Designing a minibinder against TsaE

The surface this binder covers is an exposed beta-strand edge, flanked by loops and a helix that mixes acidic and hydrophobic side chains. It belongs to TsaE, a tRNA threonylcarbamoyladenosine biosynthesis protein from the Bacteroidota/Chlorobiota group. All structures and outcomes here are computed predictions, with no measured affinity behind them.

Target sequence: MEKREKGKGKPKKDVETRRAASSRWEKLFPTETTSPGETRALGERIAAHLTAGDLVALYGDLGAGKTQLAKGIGRGLGVPERDVRSPTFTLVHEHAEGGRLPLYHIDAYRLGDPDELRELGYERYFYGEGVCVVEWPGRIEALLPETAIRLRLSHQGRDKRRIERVEAEGMDG

Starting binder: RNPALYRVLVVTTYKDGRVRQRFYPVGGDPRRPTEVDFPADSEDLIRAYLEANPRFASVLAEMNR

This is the structural model for those sequences.
Amino acid sequence: MEKREKGKGKPKKDVETRRAASSRWEKLFPTETTSPGETRALGERIAAHLTAGDLVALYGDLGAGKTQLAKGIGRGLGVPERDVRSPTFTLVHEHAEGGRLPLYHIDAYRLGDPDELRELGYERYFYGEGVCVVEWPGRIEALLPETAIRLRLSHQGRDKRRIERVEAEGMDG
Amino acid sequence: RNPALYRVLVVTTYKDGRVRQRFYPVGGDPRRPTEVDFPADSEDLIRAYLEANPRFASVLAEMNR
């Protein structure tokens, strides 16, 4: 016996849940910024909507503003802007006492095997008491929560950047 | 015997600005990092520590570029 979900009835809870999650971001994205300061200001606005267990995944080429956006998110959580730097060769930066919520900043660019993250106990970063920001999420896409807030940053010439929400499926890294 | 390579996989910054660096041996036990605490605003101290400890040469190289 197969259950049929096609048809006339819509699951009301699913629709309301999706609309609620989508609506908290509709006023923010897509948006364009014209300076690093504006990108940091956008990060602060994003942080105002974040709660414990939220993960923000940042896609984009080198120099697209991912770290500037992460600085703004951290500032909105109470983490000093200068403390939020590109992790570069480090996988995880923990800001355990960073104000309103802990901030976990992950850069997966140099990650060789996703099992390295598993052995560190990544669940506390993704599902824990803080906010997780992931740069270069492609290598760990399969580990990301379905509820991850996925943002792509792209160059728009000179200091202009476009920041937009993207979906998990079909996403190129 | 060749020197072990290390990576810094996890860094913790505390509210008072203290920094804990965790050095993981490549190919070693990932549950047994060497942990070193540095005071706030300690980048110069971290660099000096790496320069004084040749087993972390790969970390210093990554920090410099």
């Amino acid at each position: 016996m197969e259950k049929r979900e096609k048809g006339k009835g819509k699951p009301k809870k699913d629709v309301e849940t999706r609309r609620a999650a989508s609506s908290r971001w509709e006023k923010l994205f897509p948006t364009e910024t014209t300076s690093p300061g504006e990108t940091r200001a956008l990060g602060e606005r994003i942080a105002a909507h974040l709660t414990a267990g939220d993960l923000v995944a940042l896609y984009g080429d080198l120099g697209a503003g991912k770290t500037q956006l992460a600085k703004g998110i951290g500032r909105g959580l109470g983490v000093p802007e200068r403390d939020v730097r590109s992790p570069t060769f480090t996988l995880v930066h923990e800001h355990a006492e960073g104000g309103r919520l802990p901030l976990y900043h992950i850069d997966a660019y140099r990650l060789g095997d996703p099992d390295e993250l598993r052995e560190l106990g990544y669940e506390r970063y993704f599902y824990g008491e803080g906010v997780c920001v992931v740069e270069w999420p492609g290598r760990i896409e399969a580990l990301l929560p379905e509820t991850a807030i996925r943002l792509r940053l792209s160059h728009q010439g000179r200091d202009k950047r476009r920041i937009e929400r993207v979906e998990a499926e079909g996403m190129d890294g | 015997r060749n020197p072990a390579l290390y990576r810094v996989l996890v860094v913790t910054t505390y509210k008072d600005g203290r920094v804990r660096q965790r050095f993981y041996p490549v190919g070693g036990d990932p549950r047994r990092p060497t942990e070193v605490d540095f005071p706030a605003d300690s980048e110069d101290l971290i660099r000096a520590y790496l320069e004084a400890n040749p087993r972390f040469a790969s970390v210093l190289a990554e920090m410099n570029r």

The binder has 65 residues, so any higher number below belongs to the target. Its first strand pairs backbone to backbone with the target's L91 to A96, its second strand reaches L120, and its second helix rests against F89. Each round makes substitutions in the current lead, the best design so far.

In round 1, T13→I + R22→K boosts predicted binding over the start. On the first strand, I13 keeps the backbone hydrogen bond to the target's E94, loses the one to A96, and now lies against D83, H93 and H95. On the second strand, K22 forms a salt bridge with E94, which arginine only grazed. Either the larger nonpolar surface or the charge pair could explain the gain, and both carry forward.

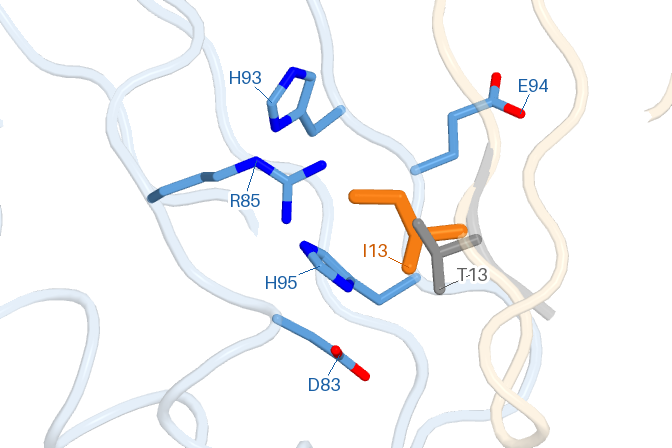
T13→I near D83, H93, E94 and H95, with the old side chain gray, the new one orange and target residues blue. Each close-up shows one of several predicted models, with close polar atoms joined by dashes; the text follows the consensus of the predictions, so the two can differ.

In round 2, D16→G + E43→L + L50→F makes predicted binding weaker. These loop and first-helix positions have no steady target contact before or after, so the contacts do not explain the loss.

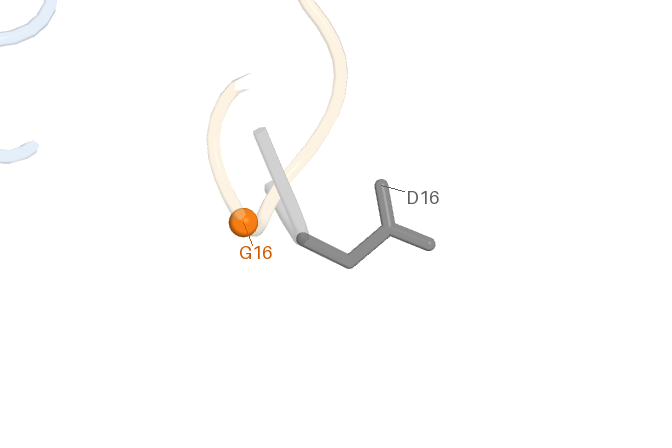
D16→G, with no target residue near enough to draw.

In round 3, modelled binding after K15→E + Q21→L + A61→E is far worse than the current lead's. Loop residue 15 trades a backbone hydrogen bond to the target's E97 for contact with G98, while positions 21 and 61 stay off the interface. The binder shifts, losing L9's backbone bond to V92 and V10's contact with L120, which plausibly accounts for the drop.

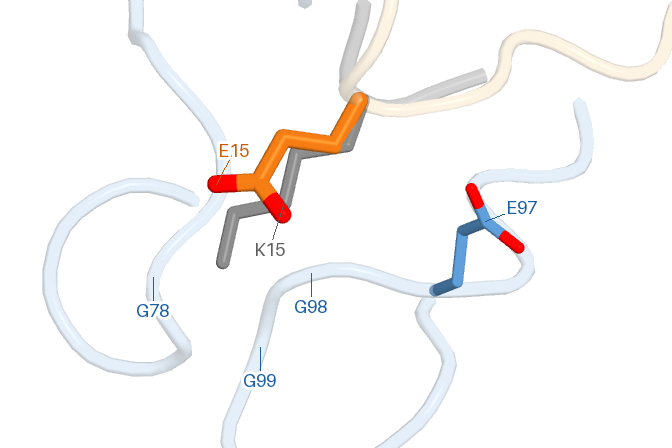
K15→E near the target's E97, G98 and G99.

With V8→M + Y24→I in round 4, predicted binding suffers. M8 adds the target's F89 to its T90 contact, but I24 hardly reaches L120, where the tyrosine rested. Losing that ring may cost more than methionine adds.

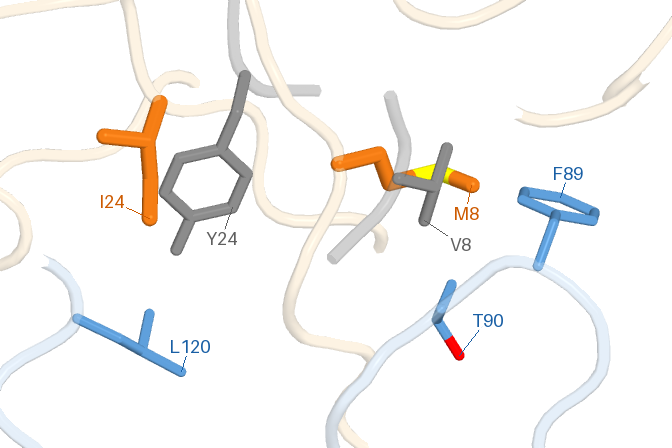
V8→M + Y24→I with the target's F89, T90 and L120.

Round 5's binder, carrying L9→I + V11→F + E62→L, is predicted to underperform the current lead by a wide margin. L9 and V11 were central to the strand pairing, and E62 met the target's F89 and R110. The variant cannot be placed reliably on the target, so crowding by phenylalanine is only a guess.

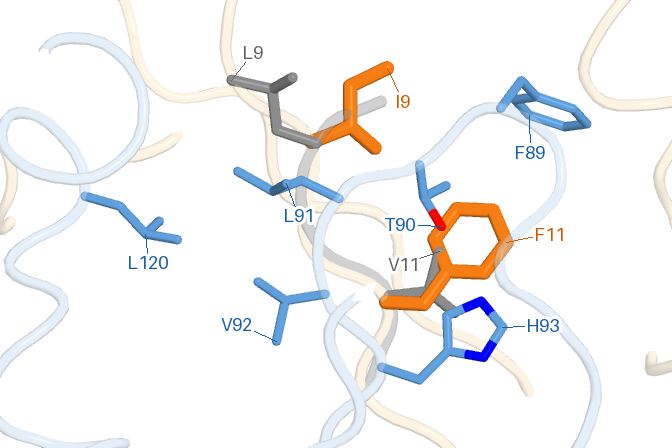
L9→I + V11→F with the target's F89 through H93 and L120.

What V8→L + E62→Q + M63→L does to predicted binding in round 6 is leave it about as is. L8 still touches the target's T90, and both second-helix positions still touch F89. Neutral Q62 gives up the salt bridge to R110, suggesting that this pair is dispensable. The current lead stays.

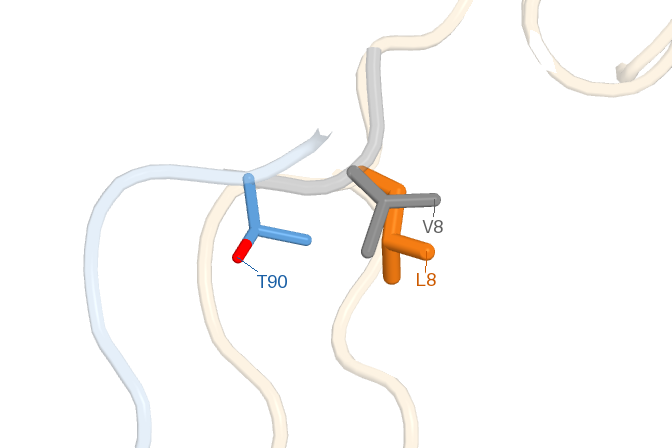
V8→L beside the target's T90.

Swapped into the current lead in round 7, V8→L + V11→T + K15→P boosts predicted binding. Position 8 moves from the target's T90 to F89, a natural partner for leucine. T11, beta-branched like valine, preserves the backbone bonds to V92 and E94 but loses contact with H93. P15 rests against E97 in place of a backbone hydrogen bond. No single cause stands out, and all three are kept.

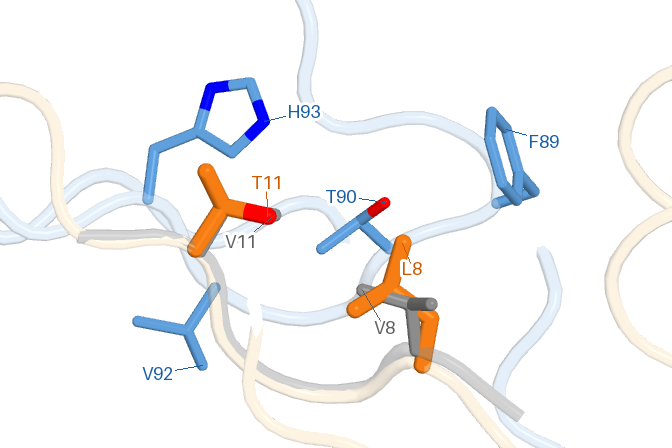
V8→L + V11→T with the target's F89, T90, V92 and H93.

In round 8, L9→F + I13→V makes computed binding weaker. F9 keeps the strand pairing and adds contact with the target's T90, E116 and L120, while the shorter V13 loses H93. Filling the space beside H93 may matter more than those additions, though phenylalanine could carry its own cost.

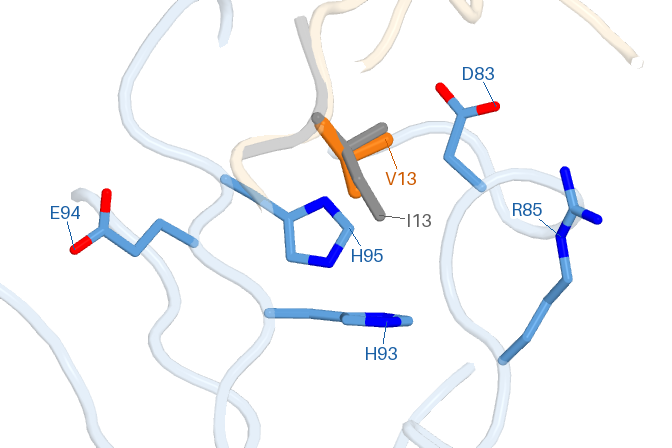
I13→V with the target's D83, H93, E94 and H95.

In round 9, predicted binding after L9→R + P30→G is on par with the current lead's. R9 takes over the salt bridge to the target's E116 from the binder's R7, and G30 replaces proline's contact with E119 by a backbone hydrogen bond. These look like even trades, and neither is kept.

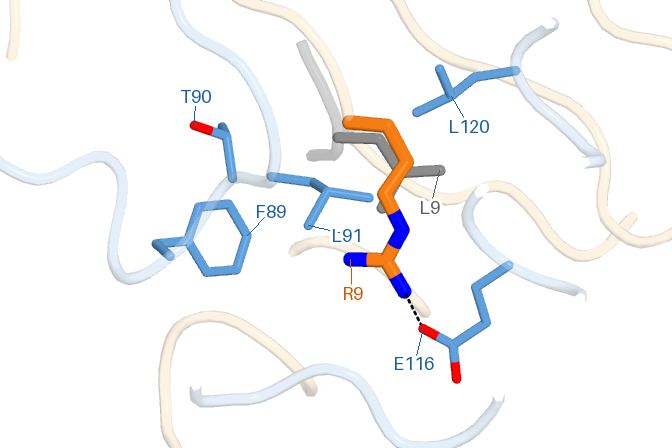
L9→R with the target's L91, E116 and L120.

With L8→T + L9→I + I13→L in round 10, predicted binding suffers badly. T8 leaves the target's F89 for L91, L120 and a hydrogen bond to E116, while I9 stays paired and adds T90. L13 loses D83, and the salt bridges from the binder's R7 to E116 and K22 to E94 disappear. Altered branching along the strand may seat it less well.

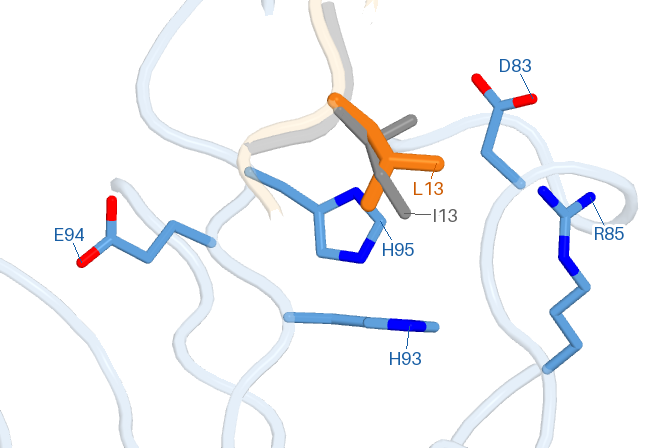
I13→L with the target's D83, H93, E94 and H95.

Round 11's binder, carrying L8→Y + Y24→I + E62→H, underperforms the current lead in modelled binding. Y8 leaves the target's F89 for E116 and E119, I24 again only brushes L120, and H62 loses F89 and the R110 salt bridge. The binder shifts and L9 unpairs from V92, consistent with weaker hydrophobic anchoring.

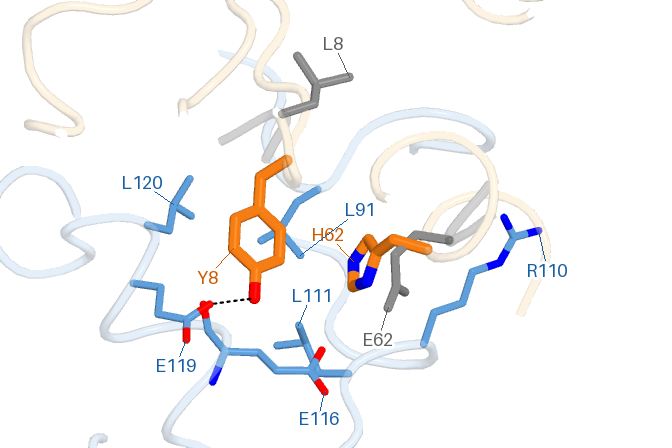
L8→Y + E62→H near the target's R110, E116 and E119, with the old binder laid onto the new pose.

What K22→P + E62→P does to predicted binding in round 12 is weaken it. Neither proline holds a target contact, so the salt bridges to E94 and R110 go, and the binder's Y24 also leaves L120. Proline lacks a backbone NH and may distort both the second strand and the second helix.

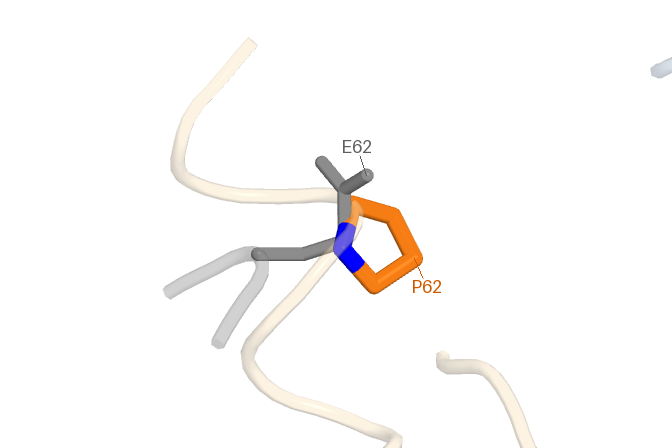
E62→P, with the old binder laid onto the new pose and no target residue near enough to draw.

Swapped into the current lead in round 13, L8→V + T11→V + I13→T severely impairs predicted binding. All three restore starting residues. V8 only skims the target's F89, T13 loses H93 and H95, and K22's salt bridge to E94 breaks. V11 gains T90 and H93, apparently too little to compensate.

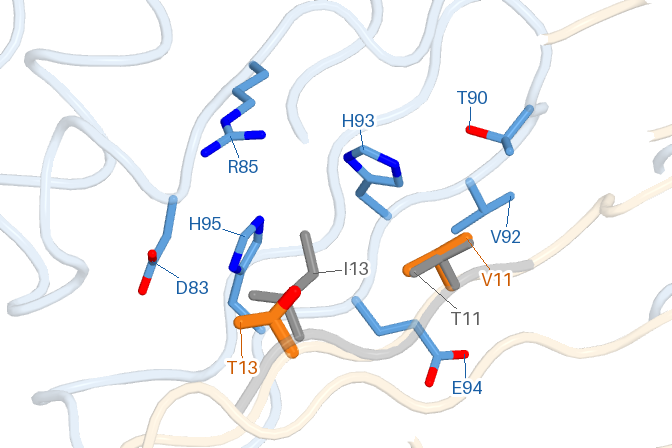
T11→V + I13→T with the target's D83, T90, H93 and H95.

In round 14, T11→R + T12→K + P30→R makes predicted binding essentially no different. R11 keeps the strand pairing and hydrogen-bonds to the target's H93, K12 touches E94 without threonine's hydrogen bond, and R30 still meets E119. These positions seem to tolerate long, charged side chains, but the current lead stays.

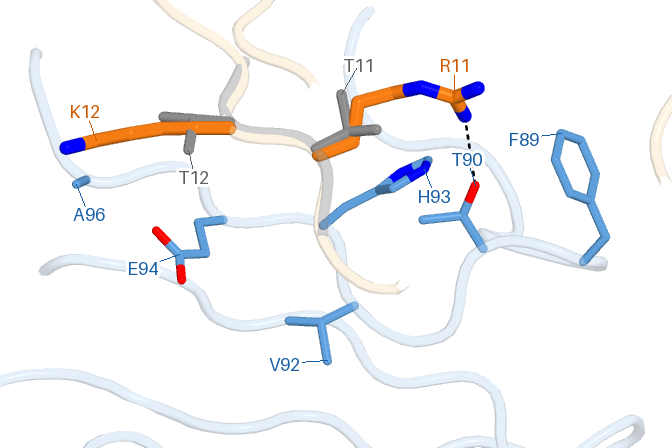
T11→R + T12→K with the target's V92, H93 and E94.

In round 15, computed binding after P15→E + D16→G + D41→E is better than the current lead's. Loop residue 41 had no steady contact as aspartate, but as glutamate it forms a salt bridge with the target's R85, hydrogen-bonds to H93 and leans on F89. Position 15 moves from E97 to P80, and G16 just grazes D83. The binder's R7 also gains E119, and T11 gains T90 and H93. E41's extra reach is a plausible contributor, though not isolated here. All three carry forward.

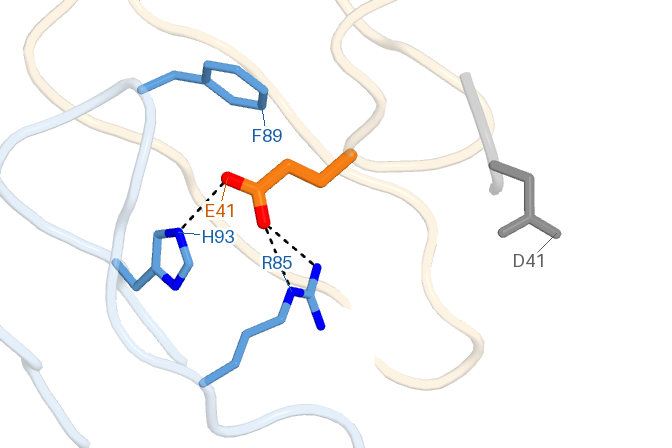
D41→E with the target's R85, F89 and H93, the old binder laid onto the new pose.

With Y14→I + E15→H in round 16, predicted binding is largely unaffected. The old contacts with the target's E97 and P80 both vanish, which suggests that this end of the strand and its loop contribute little. Neither substitution is kept.

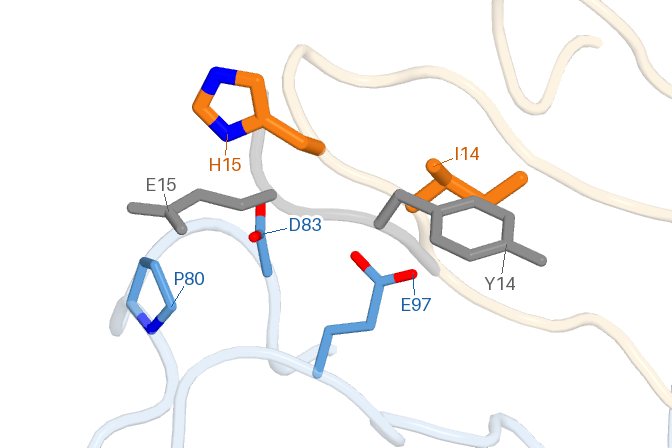
Y14→I + E15→H with the target's P80, D83 and E97.

Round 17's binder, carrying L8→F + V10→P, falls far below the current lead in predicted binding. F8 only skims the target's T90, where L8 sits in the current lead, and P10 loses V92. The binder's R7 also loses its salt bridges to E116 and E119. A proline in mid-strand probably disturbs the geometry that lines these residues up.

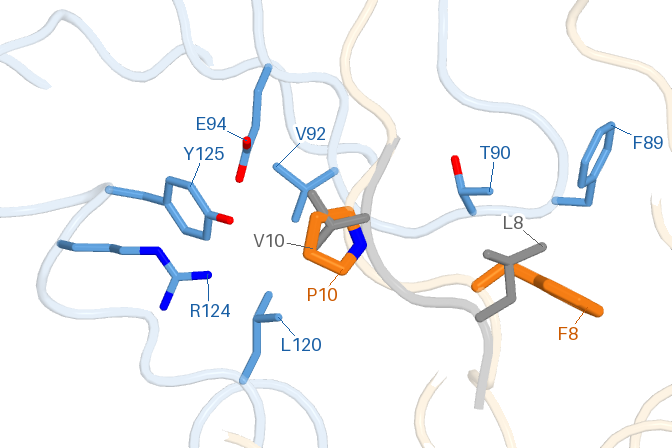
L8→F + V10→P with the target's F89, T90, V92, E94 and L120.

What T11→V + I13→T + E41→D does to predicted binding in round 18 is weaken it sharply. The strand appears to slip by a residue: V11 takes V10's place against the target's V92, E94 and L120, and T13 leaves D83, H93 and H95 to lie against E94. The shorter D41 hydrogen-bonds to R85 and H93 but loses the salt bridge and F89.

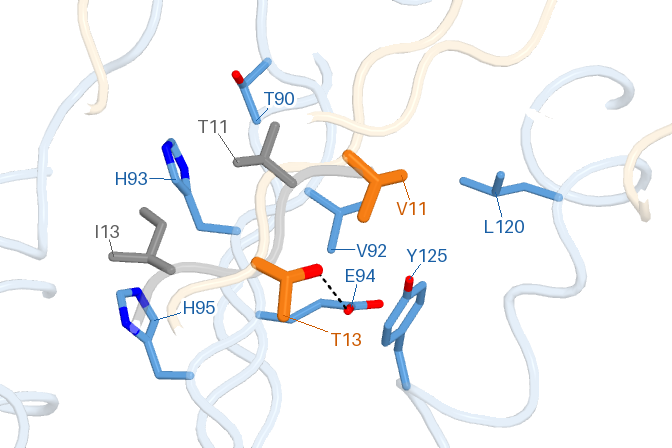
T11→V + I13→T with the target's V92, H93, E94, H95 and L120.

Swapped into the current lead in round 19, L8→F + Q21→L + E41→D greatly impairs predicted binding. F8 moves from the target's T90 to L91 and E116, and L21 loses a marginal contact with T90. D41 keeps the R85 salt bridge but loses F89 and H93, and the binder's E43 also leaves F89. Charge alone may not suffice at 41, although the ring at 8 could share the blame.

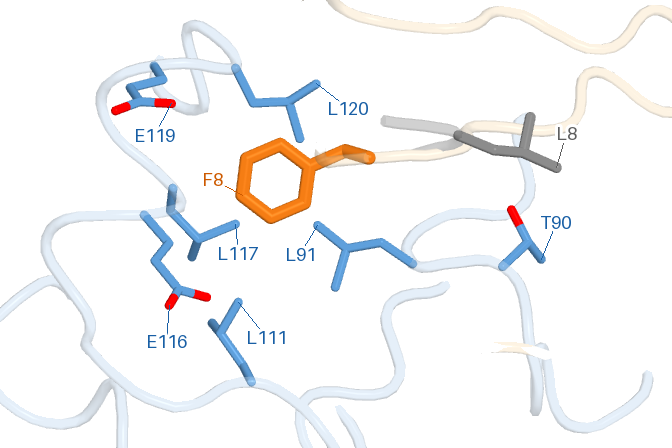
L8→F with the target's T90, L91 and E116.

The best design overall is the one from round 15, predicted to bind far better than the start, with a confidently modelled interface. It carries V8→L + V11→T + T13→I + K15→E + D16→G + R22→K + D41→E.

Final binder: RNPALYRLLVTTIYEGGRVRQKFYPVGGDPRRPTEVDFPAESEDLIRAYLEANPRFASVLAEMNR

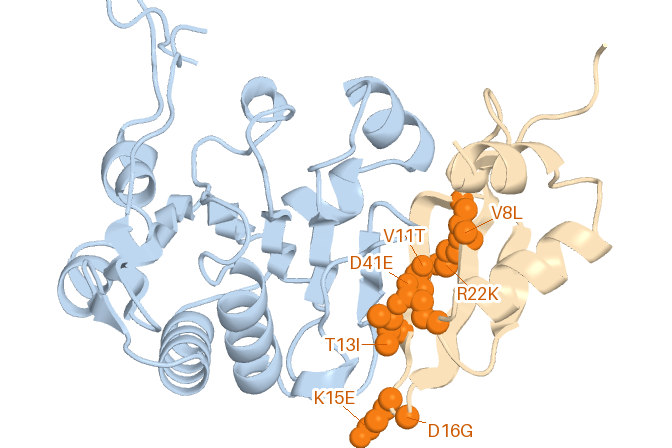
The whole final complex, with the target pale blue, the binder pale orange and side chains that differ from the start as orange spheres.

The predictions favor a binder strand whose positions 9, 11 and 13 pair with the backbone of the target's L91, V92 and E94. Along it they favor medium aliphatic side chains: leucine at 8 near F89 and T90, valine at 10 against V92 and L120, and isoleucine at 13 across D83, H93 and H95. Around it they favor tyrosine at 24 on L120 and complementary charges, with R7 facing E116 and E119, K22 facing E94, and a glutamate at 41 long enough to reach R85, F89 and H93 together. Binder positions 11, 12, 14, 15 and 30 allow more variety.

The predictions disfavor proline within the strands, aromatic rings at 8, 9 or 11, isoleucine at 9 or 24, aspartate at 41, and valine, leucine or threonine at 13. These substitutions always came with others, so the preferences that recur across rounds deserve the most weight.